Side-chain replacements in a nanobody against a KTSC domain protein

The target was a KTSC domain-containing protein from an unclassified Mesorhizobium, with this sequence: MPSTAIRNTHYDPSTKILSVWFVPSGARYDYEEVEPETYAAFRAAFSKGQFFNEFVRDRYRFHLVEEGRPRATGF

The starting binder was a nanobody (VHH) of 117 residues: QLQLVESGGGLVQAGGSMRLSCAASGSGRDFSSGWHRQAPGKQRELVAAIYGGNILYDDSVKGRFTISRDNTKNTVYLQMNSLKVEDTAVYYCARRVLRDDGVNEYWGQGTQVTVSS

The predicted pose of the binder on its target:
């Protein structure tokens, strides 16, 4: 289910950076130049994963900020 | 504060069409509107949503259902074409409204759609 990939998010309106933490690794990616309107819609989404996949994933530049914790024994 | 009333449901033969309406009363700037459905014994699932100017459909209804909004009537519609028996469910409209301290979610009472073969 693509809607279960996101643990939490944070948005900084001064930088327009949307931070997204993904499950299961906990990796954090920052998405750049995200308009406040897009973040408002994301907050109001019925499914944050589906919203992300349709409207965020391929529409903004991004970079890895924190690698998730590797599952030392499970990977 | 926001009240949602669905209408337009009923019985229809497979292959047929039906339009659902969701009228809202009350004020407020909503950020999302959506239709969900729940068949007996199943979990409620999102069918279609409007997020500002962007529209999302569940894969099972793409190409057959169309969500739209008439802002002058504060009403959201679901046009359902090429209906199948598996579309039989209670259809609920929902809206989410951003507030200073969170997101409020509002639901209608639901309208039954029954598709017979």
């Amino acid at each position: 289910m693509p809607s279960t990939a996101i643990r939490n998010t944070h948005y900084d309106p001064s930088t327009k950076i949307l931070s997204v933490w993904f499950v299961p690794s906990g990796a954090r990616y920052d998405y750049e130049e995200v308009e406040p309107e897009t973040y408002a819609a994301f907050r109001a989404a019925f499914s944050k994963g589906q919203f992300f996949n349709e409207f965020v994933r391929d529409r903004y530049r991004f970079h890895l900020v924190e690698e998730g914790r590797p599952r030392a024994t499970g990977f | 504060q926001l009240q949602l009333v669905e209408s337009g449901g009923g019985l229809v033969q497979a292959g047929g069409s039906m339009r659902l309406s969701c009228a809202a009363s009350g004020s407020g700037r909503d950020f999302s509107s959506g239709w969900h459905r729940q068949a007996p014994g199943k979990q409620r699932e999102l069918v279609a949503a409007i997020y500002g100017g962007n529209i999302l459909y569940d894969d099972s209804v793409k190409g057959r259902f169309t969500i739209s909004r008439d802002n002058t009537k504060n009403t959201v519609y679901l046009q359902m074409n090429s209906l199948k028996v598996e579309d039989t469910a209670v259809y609920y409209c929902a809206r989410r409204v951003l507030r200073d301290d969170g997101v409020n979610e509002y639901w209608g009472q639901g309208t039954q759609v029954t598709v017979s073969s």

The site covered two helical stretches of the target, roughly Glu37 to Ala44 and Lys48 to Phe55, and the short loop between them. Target Phe46, in that loop, lay among the binder's His36, Leu46, Ala49, Tyr51, Ala94 and Arg96. The binder's CDR2 loop reached target Phe51 and Phe55, while CDR1 and CDR3 met the first helix around Ala44. Residues are numbered sequentially along each chain, without an antibody numbering scheme.

All structures and binding effects here are model predictions, and experiments might show something different. Each mutant was built from and compared with the reference, meaning the best design up to that point.

The first mutant carried Tyr51Trp in CDR2. The tyrosine lay against target Ala45, Phe46, Phe51 and Phe55 and hydrogen-bonded to the backbone of Phe46. The mutant was predicted to bind far worse. The model could not place it on the target with confidence, perhaps because tryptophan's double ring was too bulky for the space beside the loop.

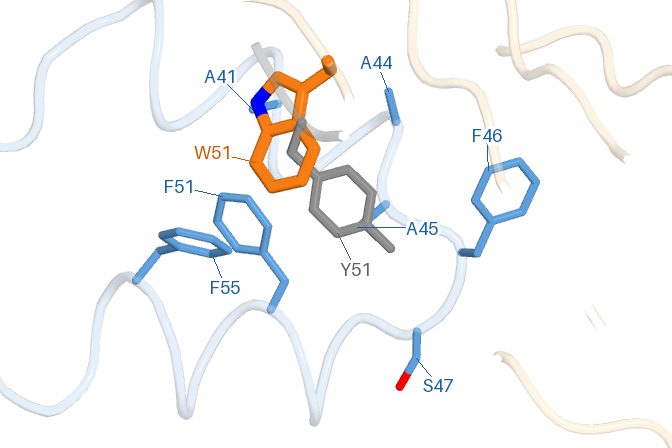
Tyr51Trp, with the old side chain in gray, the new one in orange and target residues, including Ala45, Phe46, Phe51 and Phe55, in blue. The close-ups each come from a single predicted structure, whose polar contacts are dashed; the description keeps to bonds found in a majority of the models.

Asn54Phe, also in CDR2, replaced an asparagine that touched only target Phe55. The modelled interaction got stronger. The new ring reached target Thr38, Ala41, Phe51 and Phe55, while binder Tyr51 gained contact with Ala41 and binder Leu56 lost contact with target Glu54. A larger hydrophobic side chain probably covered the nonpolar patch between the helices better than a small amide could. This mutant became the reference.

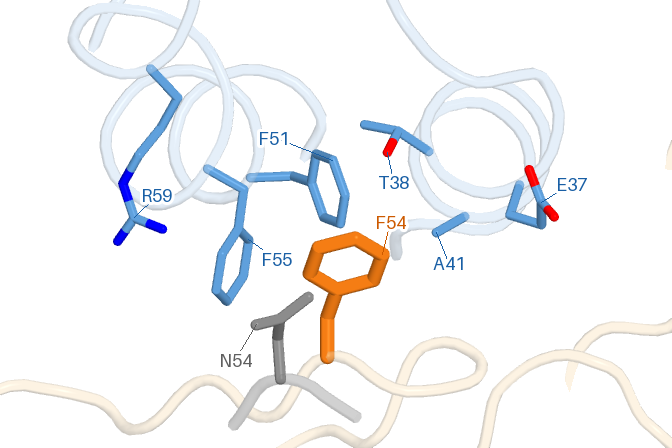
Asn54Phe beside target Thr38, Ala41, Phe51 and Phe55.

Tyr51Trp was then made with Phe54 in place. Here the tyrosine touched target Ala41, Ala44, Ala45, Phe46 and Phe51, and still bonded to the Phe46 backbone. The predicted effect was negative. Tryptophan rested on Ala41, Ala45 and Phe51 and bonded to the backbone of Ala41 instead. Both it and binder Ala49 lost touch with Phe46, suggesting that the larger ring disturbed the seating of the target loop.

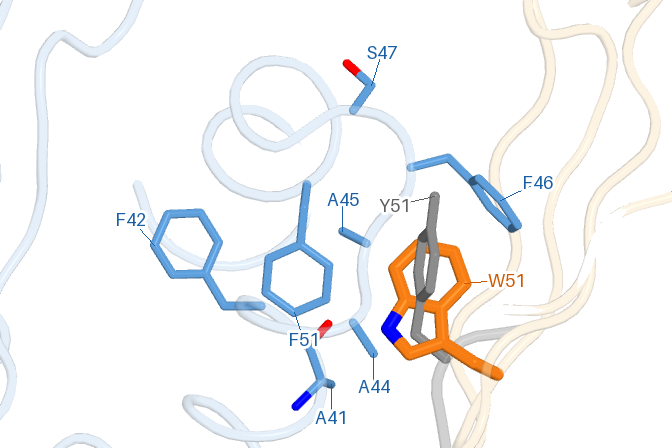
Tyr51Trp among target Ala41, Ala44, Ala45, Phe46 and Phe51.

Ala94Leu enlarged a residue at the base of CDR3 whose methyl group met target Phe46. By the model, this mutant was much less likely to bind. No reliable complex emerged, so the reason is an inference: leucine probably took up room that the target's ring needed.

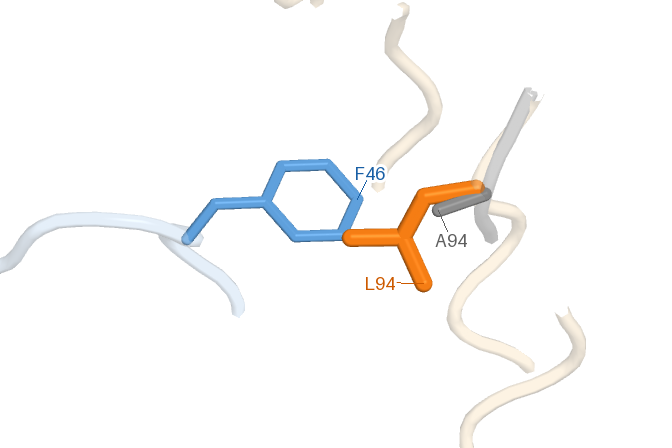
Ala94Leu near target Phe46, with the mutant laid onto the reference's pose.

In CDR1, Ser32Ile replaced a serine that touched target Ala44 and hydrogen-bonded to its backbone. The modelled interaction got weaker. Isoleucine contacted target Ala41, Ala44 and Phe46, but the serine's bond disappeared, as did the bond from binder Tyr51 to Phe46. Binder Lys62 gained a salt bridge with target Glu54, and binder Arg96 a bond to the Ala44 backbone. These gains apparently did not repay the cost of fitting a branched side chain so close to the helix.

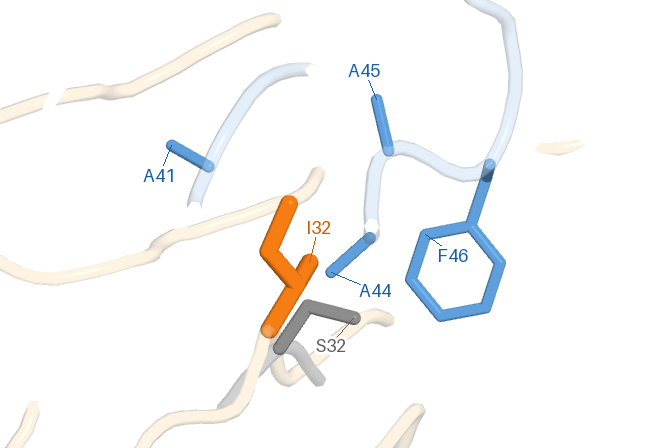
Ser32Ile next to target Ala41, Ala44, Ala45 and Phe46.

Phe54Pro exchanged the CDR2 ring that lay on target Thr38, Ala41, Phe51 and Phe55. The mutant was predicted to bind worse. Proline reached only Phe55, which binder Tyr51 now touched as well. Uncovering the rest of the patch was the likely cost, and proline's restricted backbone may have added to it.

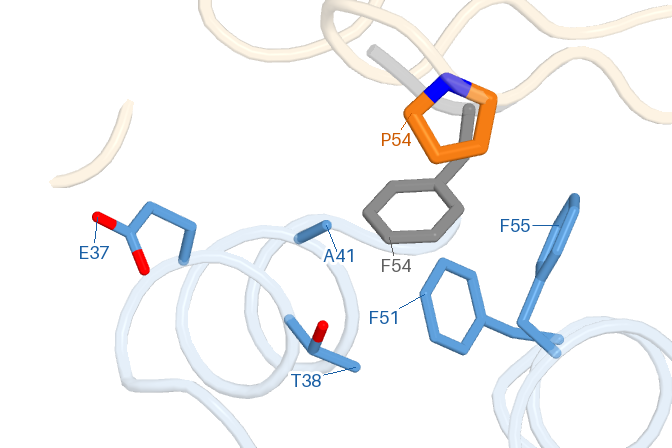
Phe54Pro with target Thr38, Ala41, Phe51 and Phe55.

Ser33Gly removed a CDR1 side chain at a position that only grazed target Phe46. Predicted binding was about the same, and the reference kept its serine. Glycine was just as peripheral. Binder Leu56 picked up contact with target Glu54 and binder Arg96 bonded to the backbone of target Ala44, with no evident net benefit.

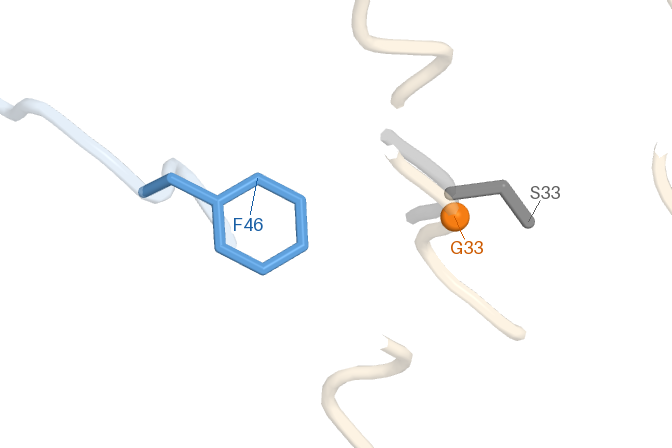
Ser33Gly and target Phe46.

Phe54Leu put an aliphatic side chain in place of the ring spanning target Thr38, Ala41, Phe51 and Phe55. The predicted effect was neutral, so the reference stood. Leucine lost Thr38 and Ala41 but held both phenylalanines, which suggested that covering this aromatic pair was enough in this background.

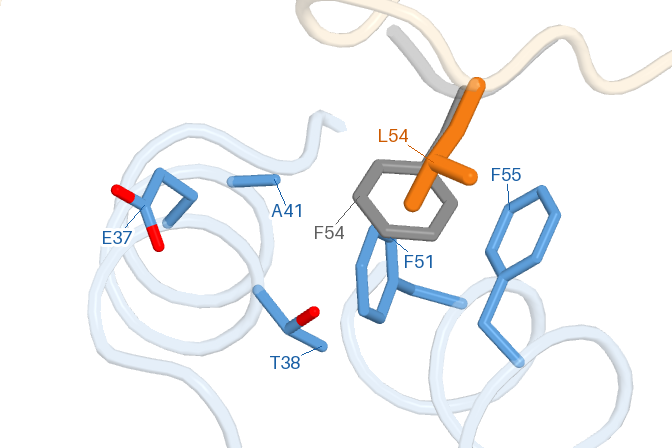
Phe54Leu beside target Thr38, Ala41, Phe51 and Phe55.

Further along CDR2, Leu56Asp changed a residue that leaned on target Gln50 and Phe55. The model made this mutant less likely to bind. Aspartate still touched Phe55 and formed a hydrogen bond with Gln50, but it brought a negative charge close to target Glu54. Repulsion, along with the cost of drawing a charged group out of water, probably outweighed the new bond.

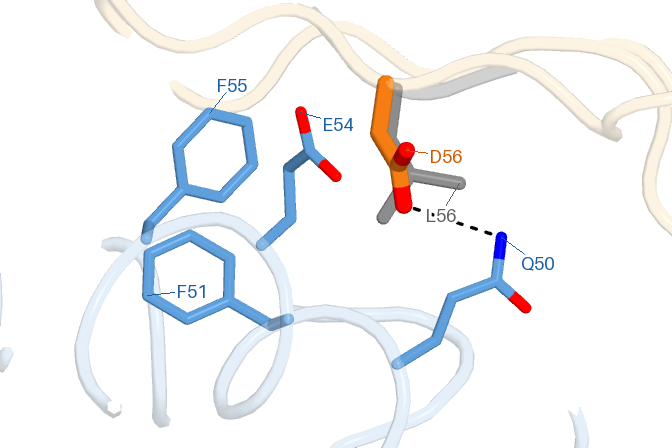
Leu56Asp facing target Gln50, Phe51, Glu54 and Phe55.

Tyr51His gave a smaller ring to the position that touched target Ala41, Ala44, Ala45, Phe46 and Phe51 and bonded to the Phe46 backbone. The modelled interaction stayed about as strong, and tyrosine was retained. Histidine kept those neighbours except Ala44 and did not form the hydrogen bond. That bond therefore seemed dispensable, provided the ring fitted.

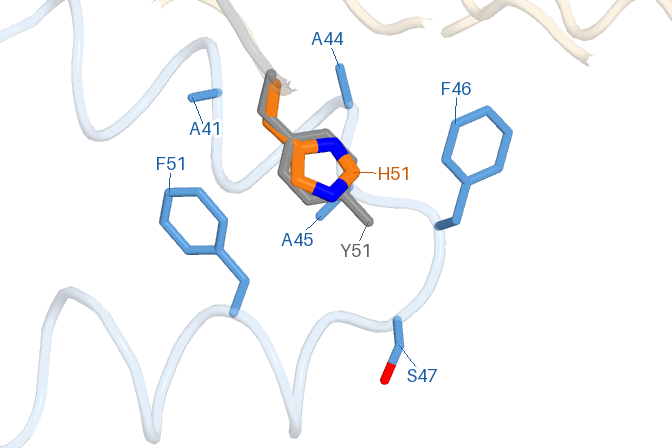
Tyr51His among target Ala41, Ala44, Ala45, Phe46 and Phe51.

With Phe54Ala, the side chain contacting target Thr38, Ala41, Phe51 and Phe55 became a methyl group. The predicted effect was negative. Alanine touched only Phe55, and although binder Tyr51 gained target Phe55 and binder Leu56 gained target Glu54, they did not make up the loss. The resemblance to proline pointed to missing hydrophobic coverage as the shared cause.

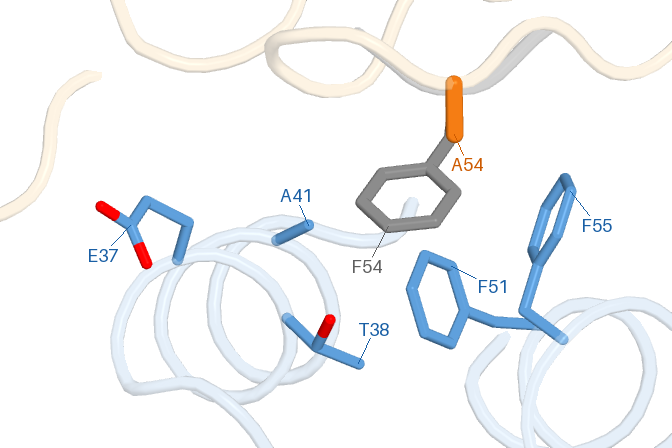
Phe54Ala near target Thr38, Ala41, Phe51 and Phe55.

Leu56Gln placed a neutral amide where leucine had met target Gln50 and Phe55. This mutant was about as likely to bind as the reference, by the model, and was not carried forward. Glutamine preserved both contacts and hydrogen-bonded to target Glu54 and the Gln50 backbone, while binder Arg96 lost contact with target Ala44. The position apparently accepted polarity, making charge or shorter reach the likelier problem with aspartate.

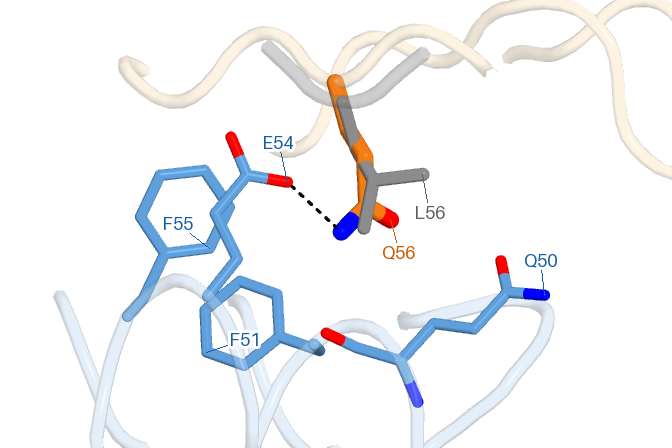
Leu56Gln facing target Gln50, Phe51, Glu54 and Phe55.

Phe54Val swapped the ring on target Thr38, Ala41, Phe51 and Phe55 for a branched hydrophobic group. The modelled interaction got weaker. Like alanine and proline, valine met only Phe55. Leucine, one carbon longer, had also reached Phe51, so length seemed to matter as well as hydrophobicity.

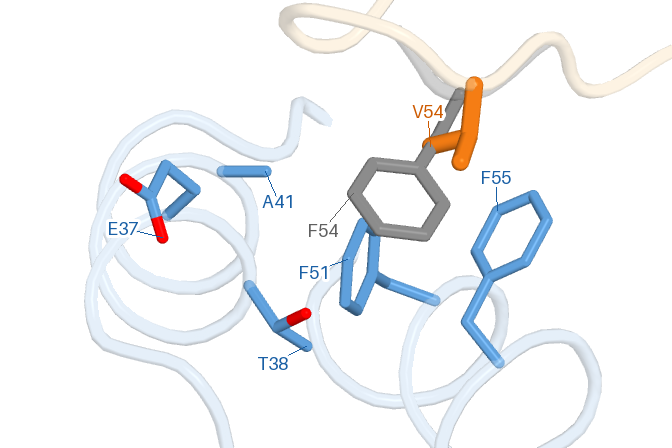
Phe54Val with target Thr38, Ala41, Phe51 and Phe55.

Gly34Leu added a side chain in CDR1, where glycine made only glancing contact with target Phe46. The mutant was predicted to bind much worse, and the model found no convincing arrangement of the two proteins. Glycine's contribution may have been the space it left open for the target's ring.

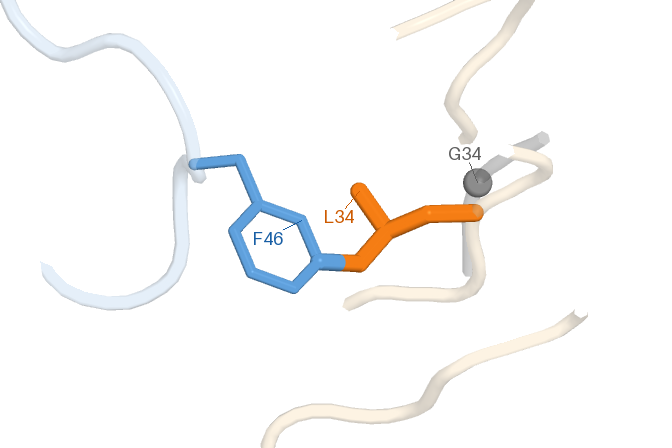
Gly34Leu and target Phe46.

Ala94Phe introduced an aromatic ring at the CDR3 alanine that touched target Phe46. The predicted effect was strongly negative. As with leucine at this position, there was no trustworthy bound structure to inspect. Aromatic rings can stack favorably when there is room, but both results suggested that a large residue here filled the pocket for Phe46.

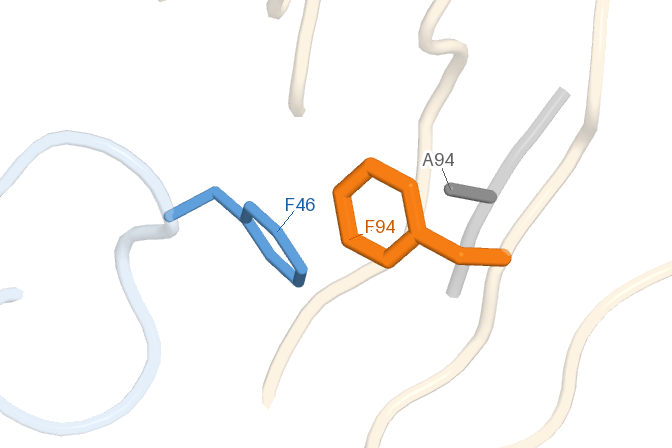
Ala94Phe and target Phe46.

Gly102Trp put the largest side chain at a CDR3 position that just brushed target Arg43. Predicted binding was essentially unchanged, and glycine stayed. Tryptophan also hardly engaged Arg43, so its bulk probably lay outside the interface.

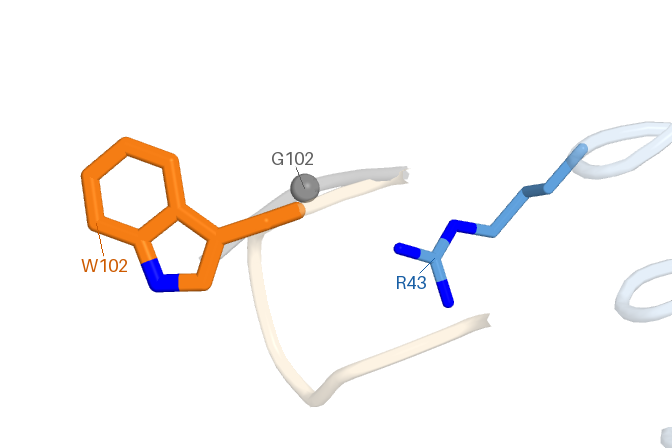
Gly102Trp near target Arg43.

Ser33Asp brought a negative charge to the CDR1 position on the fringe of target Phe46. This mutant was predicted to bind better and became the reference, with Phe54 retained. Aspartate itself scarcely touched Phe46, but its surroundings changed. Binder Arg96 gained hydrogen bonds to the backbones of target Arg43 and Ala44. Binder Tyr51 moved from target Ala45 toward Ala40, and both it and binder Ser32 lost their bonds to the target backbone. Aspartate may have helped orient the positively charged Arg96, though its own contacts did not explain the gain.

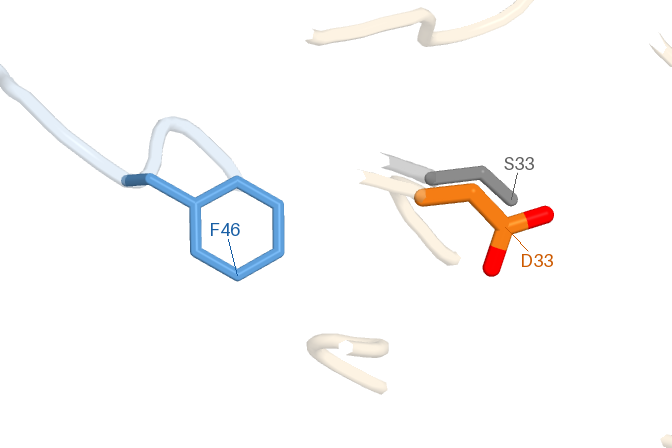
Ser33Asp and target Phe46.

On this reference, Tyr51Phe removed the hydroxyl from a binder ring that now lay against target Ala40, Ala41 and Ala44. The modelled interaction held steady, and tyrosine remained. Phenylalanine touched the same alanines, consistent with a hydroxyl that no longer bonded to the target.

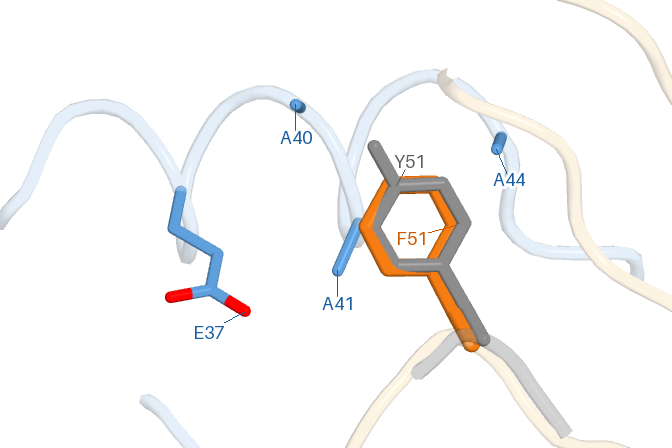
Tyr51Phe beside target Glu37, Ala40, Ala41 and Ala44.

Phe54Leu was also made with Asp33 present, where the ring touched target Glu37 as well as Thr38, Ala41, Phe51 and Phe55. By the model, the mutant was far less likely to bind. Leucine again held only Phe51 and Phe55. Binder Tyr51 left target Ala40 and Ala44 for Ala45, and both it and binder Ser32 recovered their earlier hydrogen bonds. Since the same replacement had been neutral with Ser33, the arrangement favored by Asp33 probably depended on the ring's reach to the first helix.

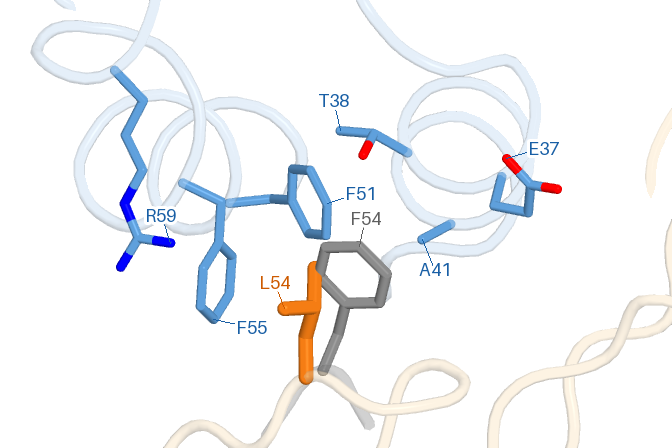
Phe54Leu with target Glu37, Thr38, Ala41, Phe51 and Phe55.

The best design of the series carried Ser33Asp and Asn54Phe: QLQLVESGGGLVQAGGSMRLSCAASGSGRDFSDGWHRQAPGKQRELVAAIYGGFILYDDSVKGRFTISRDNTKNTVYLQMNSLKVEDTAVYYCARRVLRDDGVNEYWGQGTQVTVSS

It was predicted to bind far better than the starting nanobody, with moderate confidence in the modelled interface.

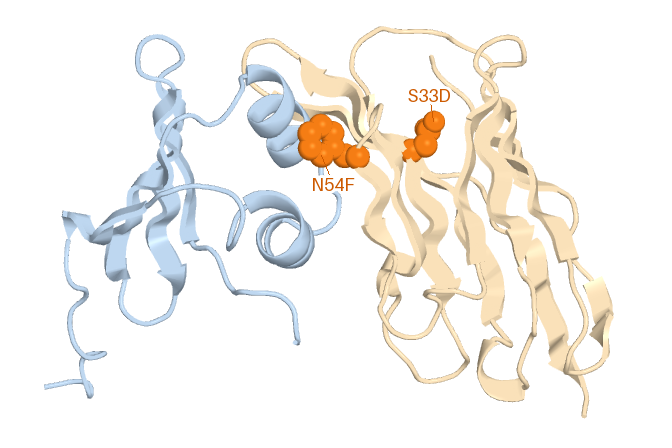
The whole final complex, with the target in pale blue, the binder in pale orange and binder Asp33 and Phe54 as orange spheres.

For this target, the predictions favored a binder that left room for target Phe46, in a pocket lined by binder His36, Leu46, Ala49, Ala94 and Arg96, with glycine at nearby position 34. They also favored a long hydrophobic side chain at binder position 54 to cover target Phe51 and Phe55. Phenylalanine, which bridged both helices, did best when paired with aspartate at position 33. In that combination, binder Arg96 bonded to the target backbone from Arg43 to Ala45, and binder Leu98 lay along Ala40, Arg43 and Ala44, although neither binder residue was varied.

There was more freedom at binder position 51, where histidine or phenylalanine could stand in for tyrosine in the backgrounds tried, and at 56, where glutamine matched leucine. The choices to avoid, by these predictions, were bulky residues at 34 or 94, tryptophan at 51, isoleucine in place of Ser32, short side chains at 54, and aspartate at 56 beside target Glu54. Leucine at 54 joined that group once Asp33 was present, so a replacement tolerated in one background needed checking again in the next.